The target was an immunoglobulin-like domain-containing protein from Eubacteriales, possibly a single domain of it. Its site was a patch of strands and loops beside a short helical segment, and the binder was an antibody Fv.

Target sequence: MAVQSVEGTKITVHINYSADDPAIFGADYILEIKKGQKWYSLPVKDGIMFTSIGYQLKKGDSLPWSTDFEILYGKLSAGHYRIIKSFRIEPQQETSKEYFISAEFLIS

Starting design: VH: EVKLQESGPGLVAPSQSLSITCTVSGFSLTIYDVNWVRQPPGKGLEWLGMINTKGKTAYNSALKSRLSISKDNSKSQVFLKMNSLQTDDTARYYCARTPVIPTSDDLDYWGQGTSVTVSS VL: DIELTQSPASLAVSLGQRATISCRASKSVIIDDYDMLFWYQQKPGQPPKLLIYLASNRASGVPDRFWGSGSGTDFTLNIHPVEEEDAATYYCQHQGYSSFTFGAGTKLEIK

This is the structural model for those sequences.
């Protein structure tokens, strides 16, 4: 996953999926800010909950995904950030596994 | 085979609490959200609330103070609790699995619903 | 909080003709460039069934005679040609970050 663009409060990432098992990702994401050598979670506005409704990914899929981070996080100060997405894969005979992927971006 | 089944008390006295269990099979509660919807006799659908794959909940704002949704992933059960029942809480109560969208081929799945009558 | 207003509340349509059902949202239903607007069919004694997701996409197994259109705040469900089995109540639904909302429903009768 890589950041394609940041336009105002809209961020667009590009997702490439190569695993054999189908995966599901939703509208949920996490923003973190880098301070020094460490990453810190940003506060999310109260009263917001993510559904798991989202996109199915198949082997070989390559697609953009966009969100307006102002809804969850408001406007961001200048800084070094990353966006974190989770993916759920249901193994053939097992419970789902959750995987995380991130991409870094700058706000100036 | 995806299946959802509600189990509730049938009849409840006014001012008492309602507890309904939704037992699911054929899918994991760690993959899909579950919604609660009710329908009074002869009236429309009213969304009550939901619980997502991570256990976070959202509720109909008009009913939020009286509702509690929880789940046990290992038992494949989702629970609805509603306090301080009134006669206008008489309805059929459904649990439902929302489809994966926008790319999902999945159908939505609903239980048959359980009838709850609030009467003295 | 988004309110959905369906119109008409009921309609009667002859076999083979077109039924058009409207749903208007009090605010835009667009989230991340998707219209989070859904249509359900409910026949008496049955749970609801998803027909249309994301304003215009037919759910699996739904015939081509059903189609949705619109964006933002104004949406329609069309049924053409209307068949006997289409007698039902139709609901629009919004799915948001913190709440879902159903419209009041539109009852379709075959005359």
């Amino acid at each position: 996953m890589a950041v394609q663009s940041v336009e105002g409060t809209k961020i667009t990432v590009h997702i490439n999926y190569s695993a054999d098992d189908p995966a599901i990702f939703g509208a949920d994401y996490i923003l973190e800010i880098k301070k020094g050598q460490k990453w810190y979670s940003l506060p999310v506005k109260d009263g917001i909950m993510f559904t798991s409704i989202g996109y199915q990914l198949k082997k070989g899929d390559s697609l953009p995904w966009s969100t307006d981070f102002e809804i969850l996080y408001g406007k961001l100060s200048a800084g070094h950030y990353r966006i974190i997405k989770s993916f759920r894969i249901e193994p053939q005979q097992e419970t789902s596994k959750e995987y995380f992927i991130s991409a870094e971006f700058l706000i100036s | 085979e995806v299946k959802l089944q509600e189990s509730g008390p049938g009849l409840v006295a006014p001012s008492q609490s309602l507890s309904i269990t939704c037992t699911v099979s054929g899918f994991s509660l760690t993959i899909y959200d579950v919604n609660w919807v009710r329908q009074p006799p002869g009236k429309g659908l009213e969304w009550l609330g939901m619980i997502n794959t991570k256990g976070k909940t959202a509720y109909n704002s008009a009913l939020k103070s009286r509702l509690s949704i929880s789940k046990d992933n290992s038992k494949s059960q989702v629970f609805l609790k509603m306090n301080s029942l009134q006669t206008d809480d008489t309805a059929r109560y459904y649990c439902a699995r929302t489809p994966v969208i926008p790319t999902s081929d999945d159908l939505d799945y609903w239980g048959q619903g359980t009838s709850v009558t609030v009467s003295s | 909080d988004i309110e959905l207003t369906q119109s008409p509340a009921s309609l009667a349509v002859s076999l083979g003709q077109r039924a058009t059902i409207s749903c208007r949202a009090s605010k835009s239903v667009i989230i991340d460039d998707y219209d989070m607007l859904f249509w359900y069919q409910q026949k008496p004694g049955q749970p609801p069934k998803l027909l249309i997701y994301l304003a215009s996409n037919r759910a699996s197994g739904v015939p081509d005679r059903f189609w949705g259109s619109g964006s933002g705040t104004d949406f329609t469900l069309n049924i053409h040609p209307v068949e006997e089995e289409d007698a039902a109540t139709y609901y629009c639904q919004h799915q948001g970050y913190s709440s879902f909302t159903f419209g009041a429903g539109t009852k379709l009768e075959i005359k």

Numbering runs sequentially along each chain, not by an antibody scheme. HC and LC mark the binder's heavy and light chains, and unmarked residues are the target's. Every structure and effect reported here was computed, not measured.

The starting design was centred on the target stretch from Ile48 to Gln56. Each mutant was built on the best design so far, called the template, and compared with it.

## HC P102I

Variant HC P102I was predicted to be an improved binder and became the template. The proline in CDR-H3 had rested on target Tyr55, and isoleucine kept that contact while adding Ile53. A branched, nonpolar side chain may have suited this hydrophobic pair, although removing proline also freed the backbone. CDR-H1 contacts shifted too, from target Glu90 and Ser96 to Gln92, Gln93 and Glu94.

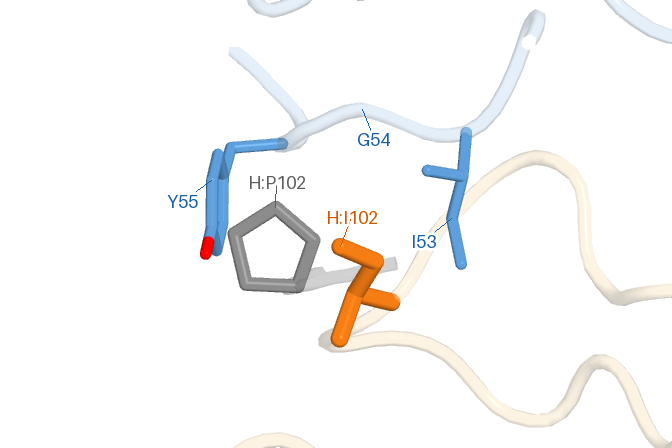
HC P102I near target Ile53, Gly54 and Tyr55, with the old binder laid onto the new pose (old side chain gray, new orange, target blue). Throughout, dashed lines are the polar contacts of just the one model drawn; only those that persist from model to model count as bonds in the text.

## LC Y34H

LC Y34H left predicted target engagement comparable to that of the template, which was kept. In CDR-L1, histidine lay against target Tyr55 as tyrosine had, so either ring apparently served.

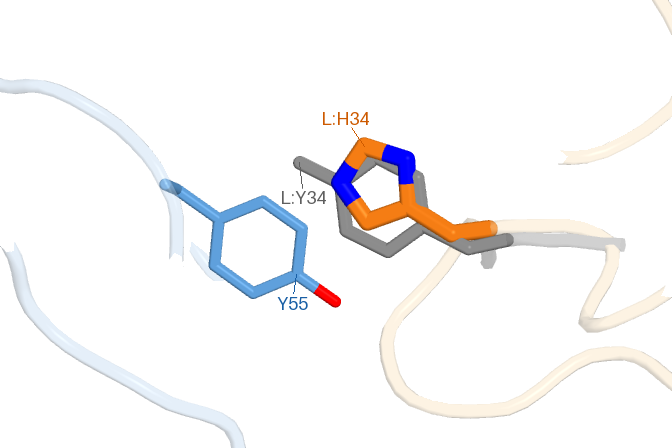
LC Y34H beside target Tyr55.

## HC T30S, I31M, P99G and LC L54K

In the prediction, HC T30S, I31M and P99G with LC L54K appeared to compromise binding, and they were dropped. In the template, HC Ile31 had contacted Gln92 and Gln93, LC Leu54 had lain against Tyr55, and the other two positions had only grazed the target. The mutant could not be placed reliably, so the cause stayed unclear.

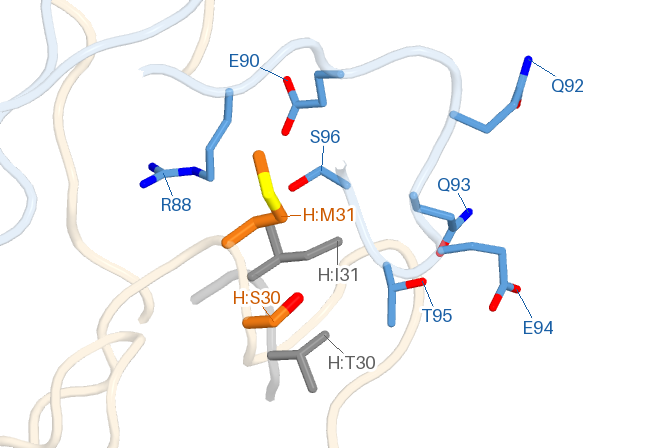
HC I31M and T30S near target Arg88, Gln92, Gln93 and Glu94.

## HC N52A, I101W and LC D33Y

When HC N52A, HC I101W and LC D33Y were introduced, predicted binding was weakened, and the template stood. HC Asn52 had hydrogen-bonded to the Phe50 backbone, HC Ile101 had touched Ile24, and LC Asp33 had formed a salt bridge with Lys10. Alanine could not supply that hydrogen bond, nor tyrosine the charge, but no dependable pose emerged to show what mattered.

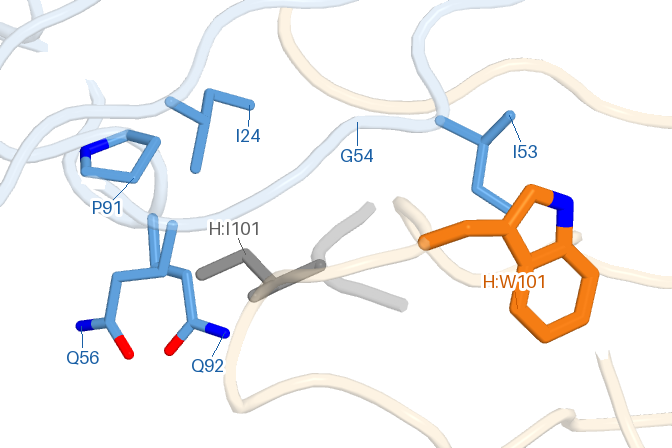
HC I101W, laid onto the earlier design's pose, near target Ile24, Ile53, Gly54 and Gln56.

## LC Y97S

Introducing LC Y97S gave looser predicted binding, so tyrosine stayed. This CDR-L3 residue had nestled among target Ile48, Phe50, Ile71 and Leu72, with a backbone hydrogen bond to Met49. The mutant's pose was uncertain, but serine was probably too small and polar for that hydrophobic cluster.

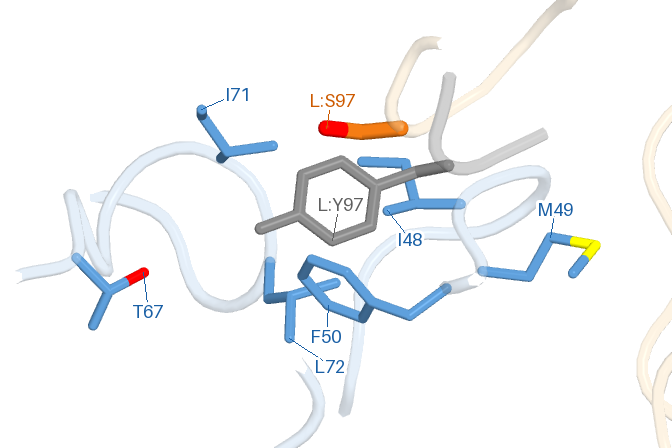
LC Y97S among target Ile48, Met49, Phe50, Ile71 and Leu72.

## LC D32Q

Predicted binding by the LC D32Q variant resembled that of the template, and it was not adopted. Both CDR-L1 side chains lay along target Trp65, Ser66 and Thr67. The longer glutamine exchanged a hydrogen bond to Thr67 for one to the Ala27 backbone, apparently an even trade.

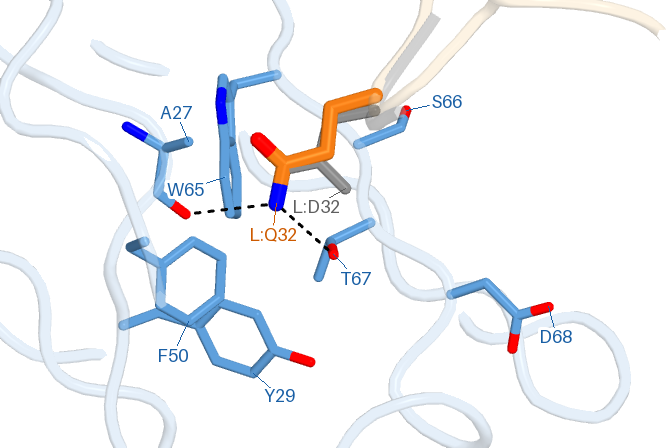
LC D32Q near target Ala27, Trp65, Ser66 and Thr67.

## HC V100T and LC D32Y, L54Y, Q95T

The mutant combining HC V100T with LC D32Y, L54Y and Q95T was modelled as a severely compromised binder and discarded. HC Val100 had made a backbone hydrogen bond with Gly54, LC Asp32 had bonded to Thr67, LC Leu54 had met Tyr55, and LC Gln95 had brushed Ile53. Two new tyrosines might have crowded the interface, but there was no trustworthy pose to confirm it.

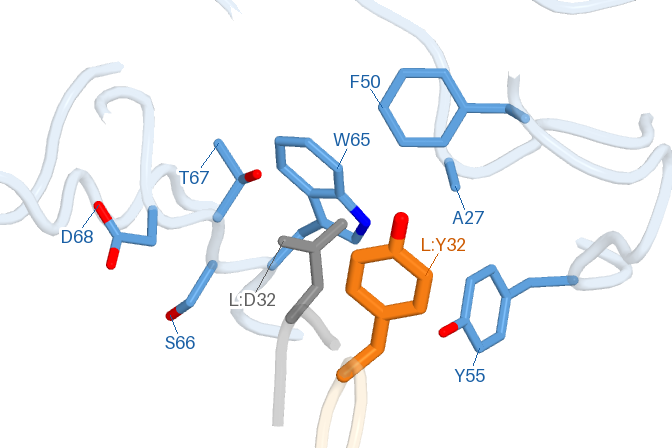
LC D32Y near target Tyr55, Trp65, Ser66 and Thr67.

## HC I31R and LC Y97P

HC I31R with LC Y97P greatly reduced predicted target engagement, leaving the template unchanged. The substitutions replaced the isoleucine next to Gln92 and Gln93 and the tyrosine in the hydrophobic cluster. Proline lacks both an aromatic ring and a backbone NH, a plausible handicap beside Met49, though the pose was unresolved and neither substitution was tested alone.

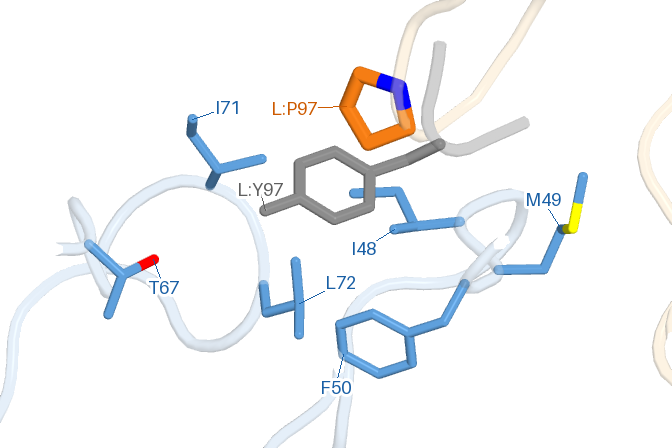
LC Y97P among target Ile48, Met49, Phe50, Ile71 and Leu72.

## HC D33R and I101T

As computed, HC D33R with I101T appeared to compromise binding heavily, and the pair was set aside. HC Asp33 in CDR-H1 had touched Thr51 and hydrogen-bonded to both the side chain and backbone of Ser52, while HC Ile101 had made a nonpolar contact with Ile24. The mutant had no reliable pose, and the two effects could not be separated.

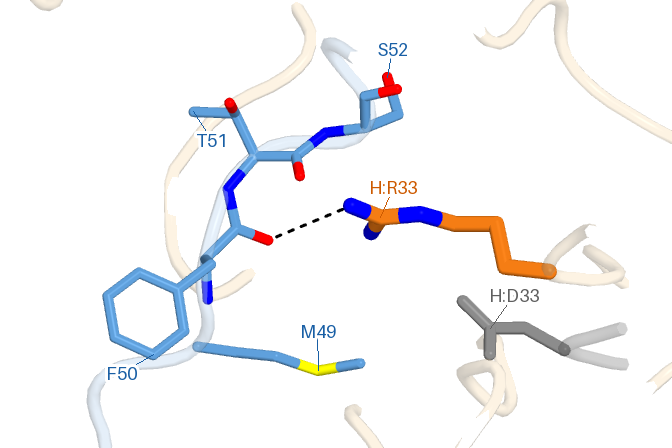
HC D33R near target Met49, Phe50, Thr51 and Ser52.

## HC D33H

When HC D33H was introduced alone, predicted binding was weakened, and aspartate was retained. The mutant's placement was uncertain. In this template, the histidine ring may have been unable to reproduce the hydrogen bonds to Ser52.

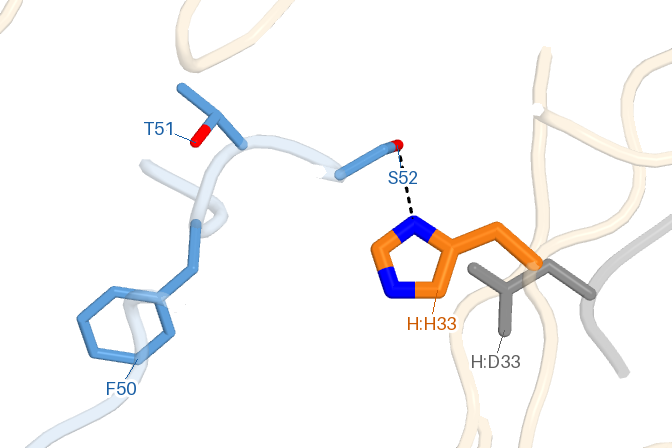
HC D33H near target Phe50, Thr51 and Ser52.

## HC A58L, S104G and LC Y34H

Introducing HC A58L, HC S104G and LC Y34H gave tighter predicted binding, and this mutant became the template. In CDR-H2, HC Leu58 kept alanine's contact with Met49 and extended to Gly47. HC Gly104 only grazed Gln56, where serine had made no steady contact. LC His34 now met Ile53 and hydrogen-bonded to Tyr55, while LC Ile31 and LC Met36 settled onto Thr51. Since LC Y34H alone had been neutral, the gain probably needed at least one HC substitution.

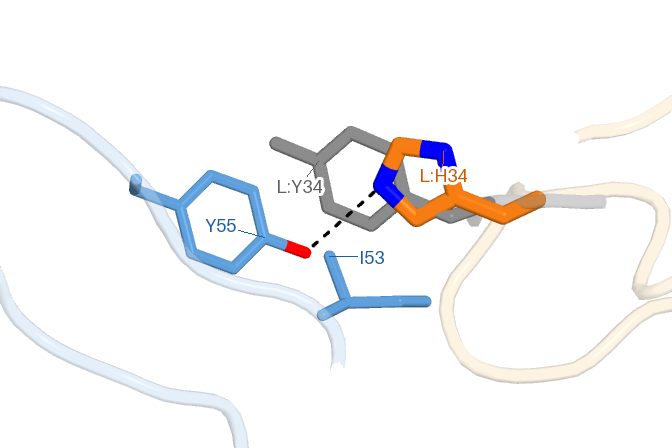
LC Y34H beside target Ile53 and Tyr55.

## HC T30G, K56R, I102E and G104I

HC T30G, K56R, I102E and G104I left predicted engagement comparable to the template's and were not carried forward. HC Arg56 kept lysine's hydrogen bond to the Ile48 backbone, added one to the Lys45 backbone and touched Val44 in place of Met49. HC Glu102 had less contact with Gly54 than isoleucine had, HC Ile104 only skimmed the target, and HC position 30 stayed clear of it. LC bonds to Thr67 and Lys10 disappeared, so gains and losses may have cancelled.

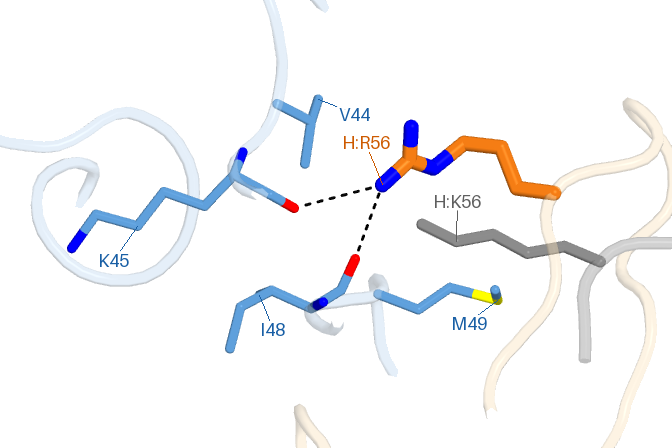
HC K56R near target Val44, Lys45, Ile48 and Met49.

## HC K56R, I101Y, I102Y and G104L

In the prediction, HC K56R, I101Y, I102Y and G104L appeared to boost binding, and all four entered the template. HC Tyr101 formed backbone hydrogen bonds with Ser52 and Gly54, which isoleucine had scarcely reached, and HC position 102 moved its contact from Gly54 to Ile53. HC Arg56 held the Ile48 backbone, while HC Leu104 brushed Gln92. Closer pairing of CDR-H3 with the target may have outweighed the loss of LC bonds to Lys10 and Tyr55.

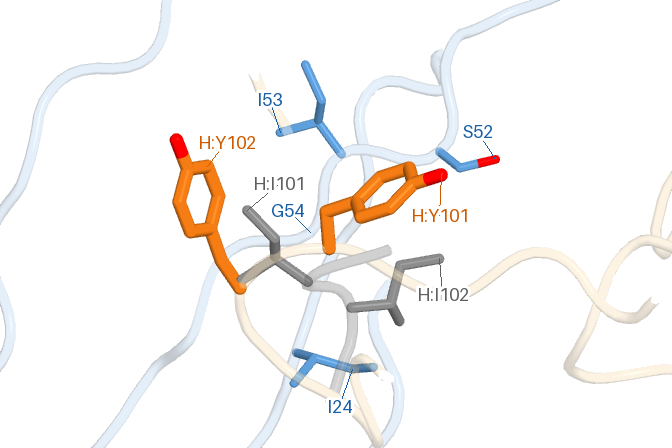
HC I101Y and I102Y near target Ile24, Ser52, Ile53 and Gly54.

## HC I31R and D33R

Predicted binding by the variant with HC I31R and D33R surpassed that of the template, which it replaced. HC Arg33 hydrogen-bonded to Ser52, as aspartate had. HC Arg31 gained a hydrogen bond to Ser96 but put a like charge near target Arg88, where isoleucine had rested. HC Tyr101 traded its backbone bonds for contact with Ile24 and Phe25. These mixed changes did not fully explain the gain. Both arginines had earlier appeared in mutants that fared far worse, so their effect probably depended on the surrounding residues.

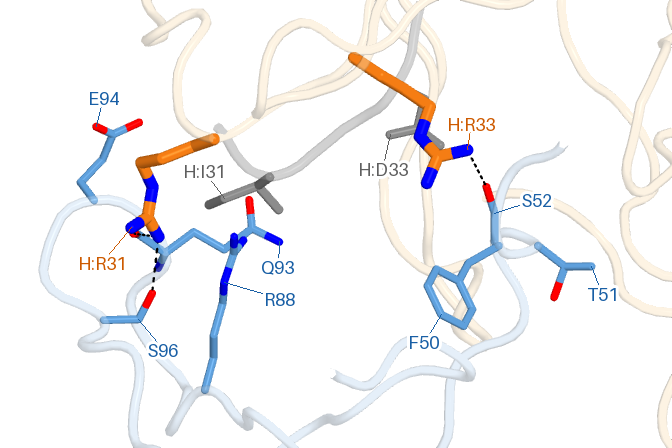
HC I31R and D33R near target Thr51, Ser52, Arg88 and Ser96.

## HC N52L, T57Y and LC M36H

The mutant carrying HC N52L, HC T57Y and LC M36H was predicted to be a badly compromised binder and was dropped. HC Leu52 still touched Met49, LC His36 still touched Thr51 and Ile53, and HC Tyr57 lost only a glancing contact with Met49. Elsewhere, HC Tyr101 left Phe25 and Asp28, and LC His34 left Tyr55, while CDR-H3 gained other contacts. These changes did not account for so large a fall.

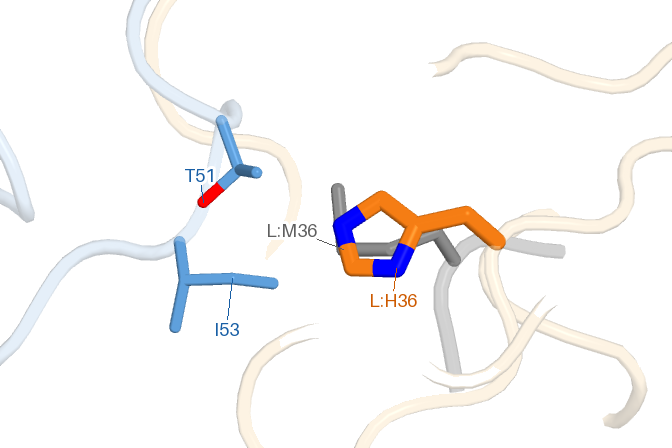
LC M36H beside target Thr51 and Ile53.

## HC R33G and L58R

When HC R33G and L58R were introduced, predicted binding was weakened, and the template was kept. Glycine gave up the hydrogen bond to Ser52, and HC Arg58 retained Gly47 and Met49 but lost Ile48. HC Tyr101 swung from Ile24, Phe25 and Gly26 back to its bonds with Ser52 and Gly54. Either the missing polar side chain or a charge on a nonpolar patch could have been responsible.

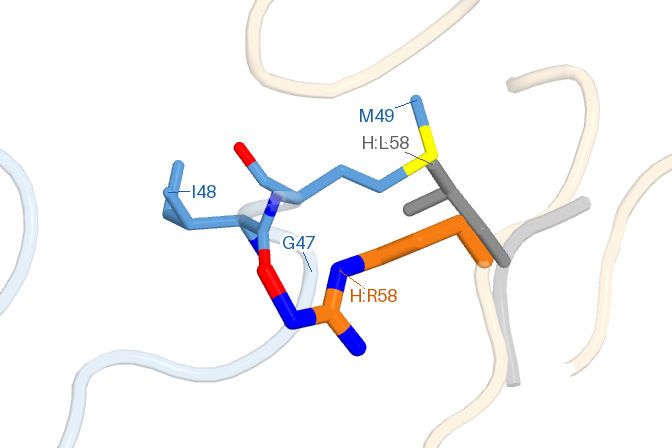
HC L58R near target Gly47, Ile48 and Met49.

## Final design

The best design was the mutant that added HC I31R and D33R together. Relative to the start, it carried HC I31R, D33R, K56R, A58L, I101Y, P102Y and S104L, plus LC Y34H. Its predicted binding was far better than the starting design's, with moderate confidence in the modelled interface.

Final sequence: VH: EVKLQESGPGLVAPSQSLSITCTVSGFSLTRYRVNWVRQPPGKGLEWLGMINTKGRTLYNSALKSRLSISKDNSKSQVFLKMNSLQTDDTARYYCARTPVYYTLDDLDYWGQGTSVTVSS VL: DIELTQSPASLAVSLGQRATISCRASKSVIIDDHDMLFWYQQKPGQPPKLLIYLASNRASGVPDRFWGSGSGTDFTLNIHPVEEEDAATYYCQHQGYSSFTFGAGTKLEIK

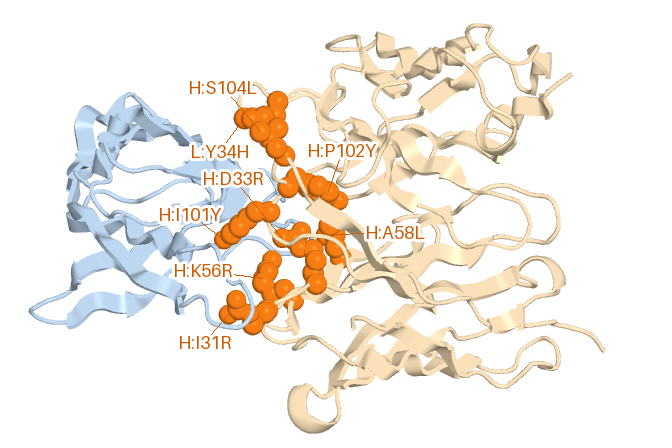
The final complex, with the target pale blue, the binder pale orange and side chains that differ from the start as orange spheres.

## What the predictions favored

The predictions favored nonpolar and aromatic cover along the target stretch from Gly47 to Tyr55. LC Tyr97 supplied a large ring against Ile48, Ile71 and Leu72, and HC Leu58, HC Met50 and HC Asn52 surrounded Met49. LC Ile31 and LC Met36 covered Thr51, and either tyrosine or histidine served at LC position 34 beside Tyr55. In CDR-H3, tyrosines at HC positions 101 and 102 were favored as part of a group, ending against the Ile24 to Asp28 segment and Ser52, respectively.

The favored polar contacts were hydrogen bonds from HC position 33 to Ser52, through aspartate or arginine depending on context, and from a long basic side chain at HC position 56 to the Ile48 backbone. HC Arg31 added one to Ser96, whereas the salt bridge to Lys10 was dispensable.

The clearest substitutions to avoid were LC Y97S and HC D33H, each unfavorable alone. LC Y97P, HC R33G, HC L58R and replacements of HC Asn52, LC Met36 or LC Leu54 were disfavored only in combinations. That was weaker evidence, since substitutions from losing mutants sometimes did well in a later template.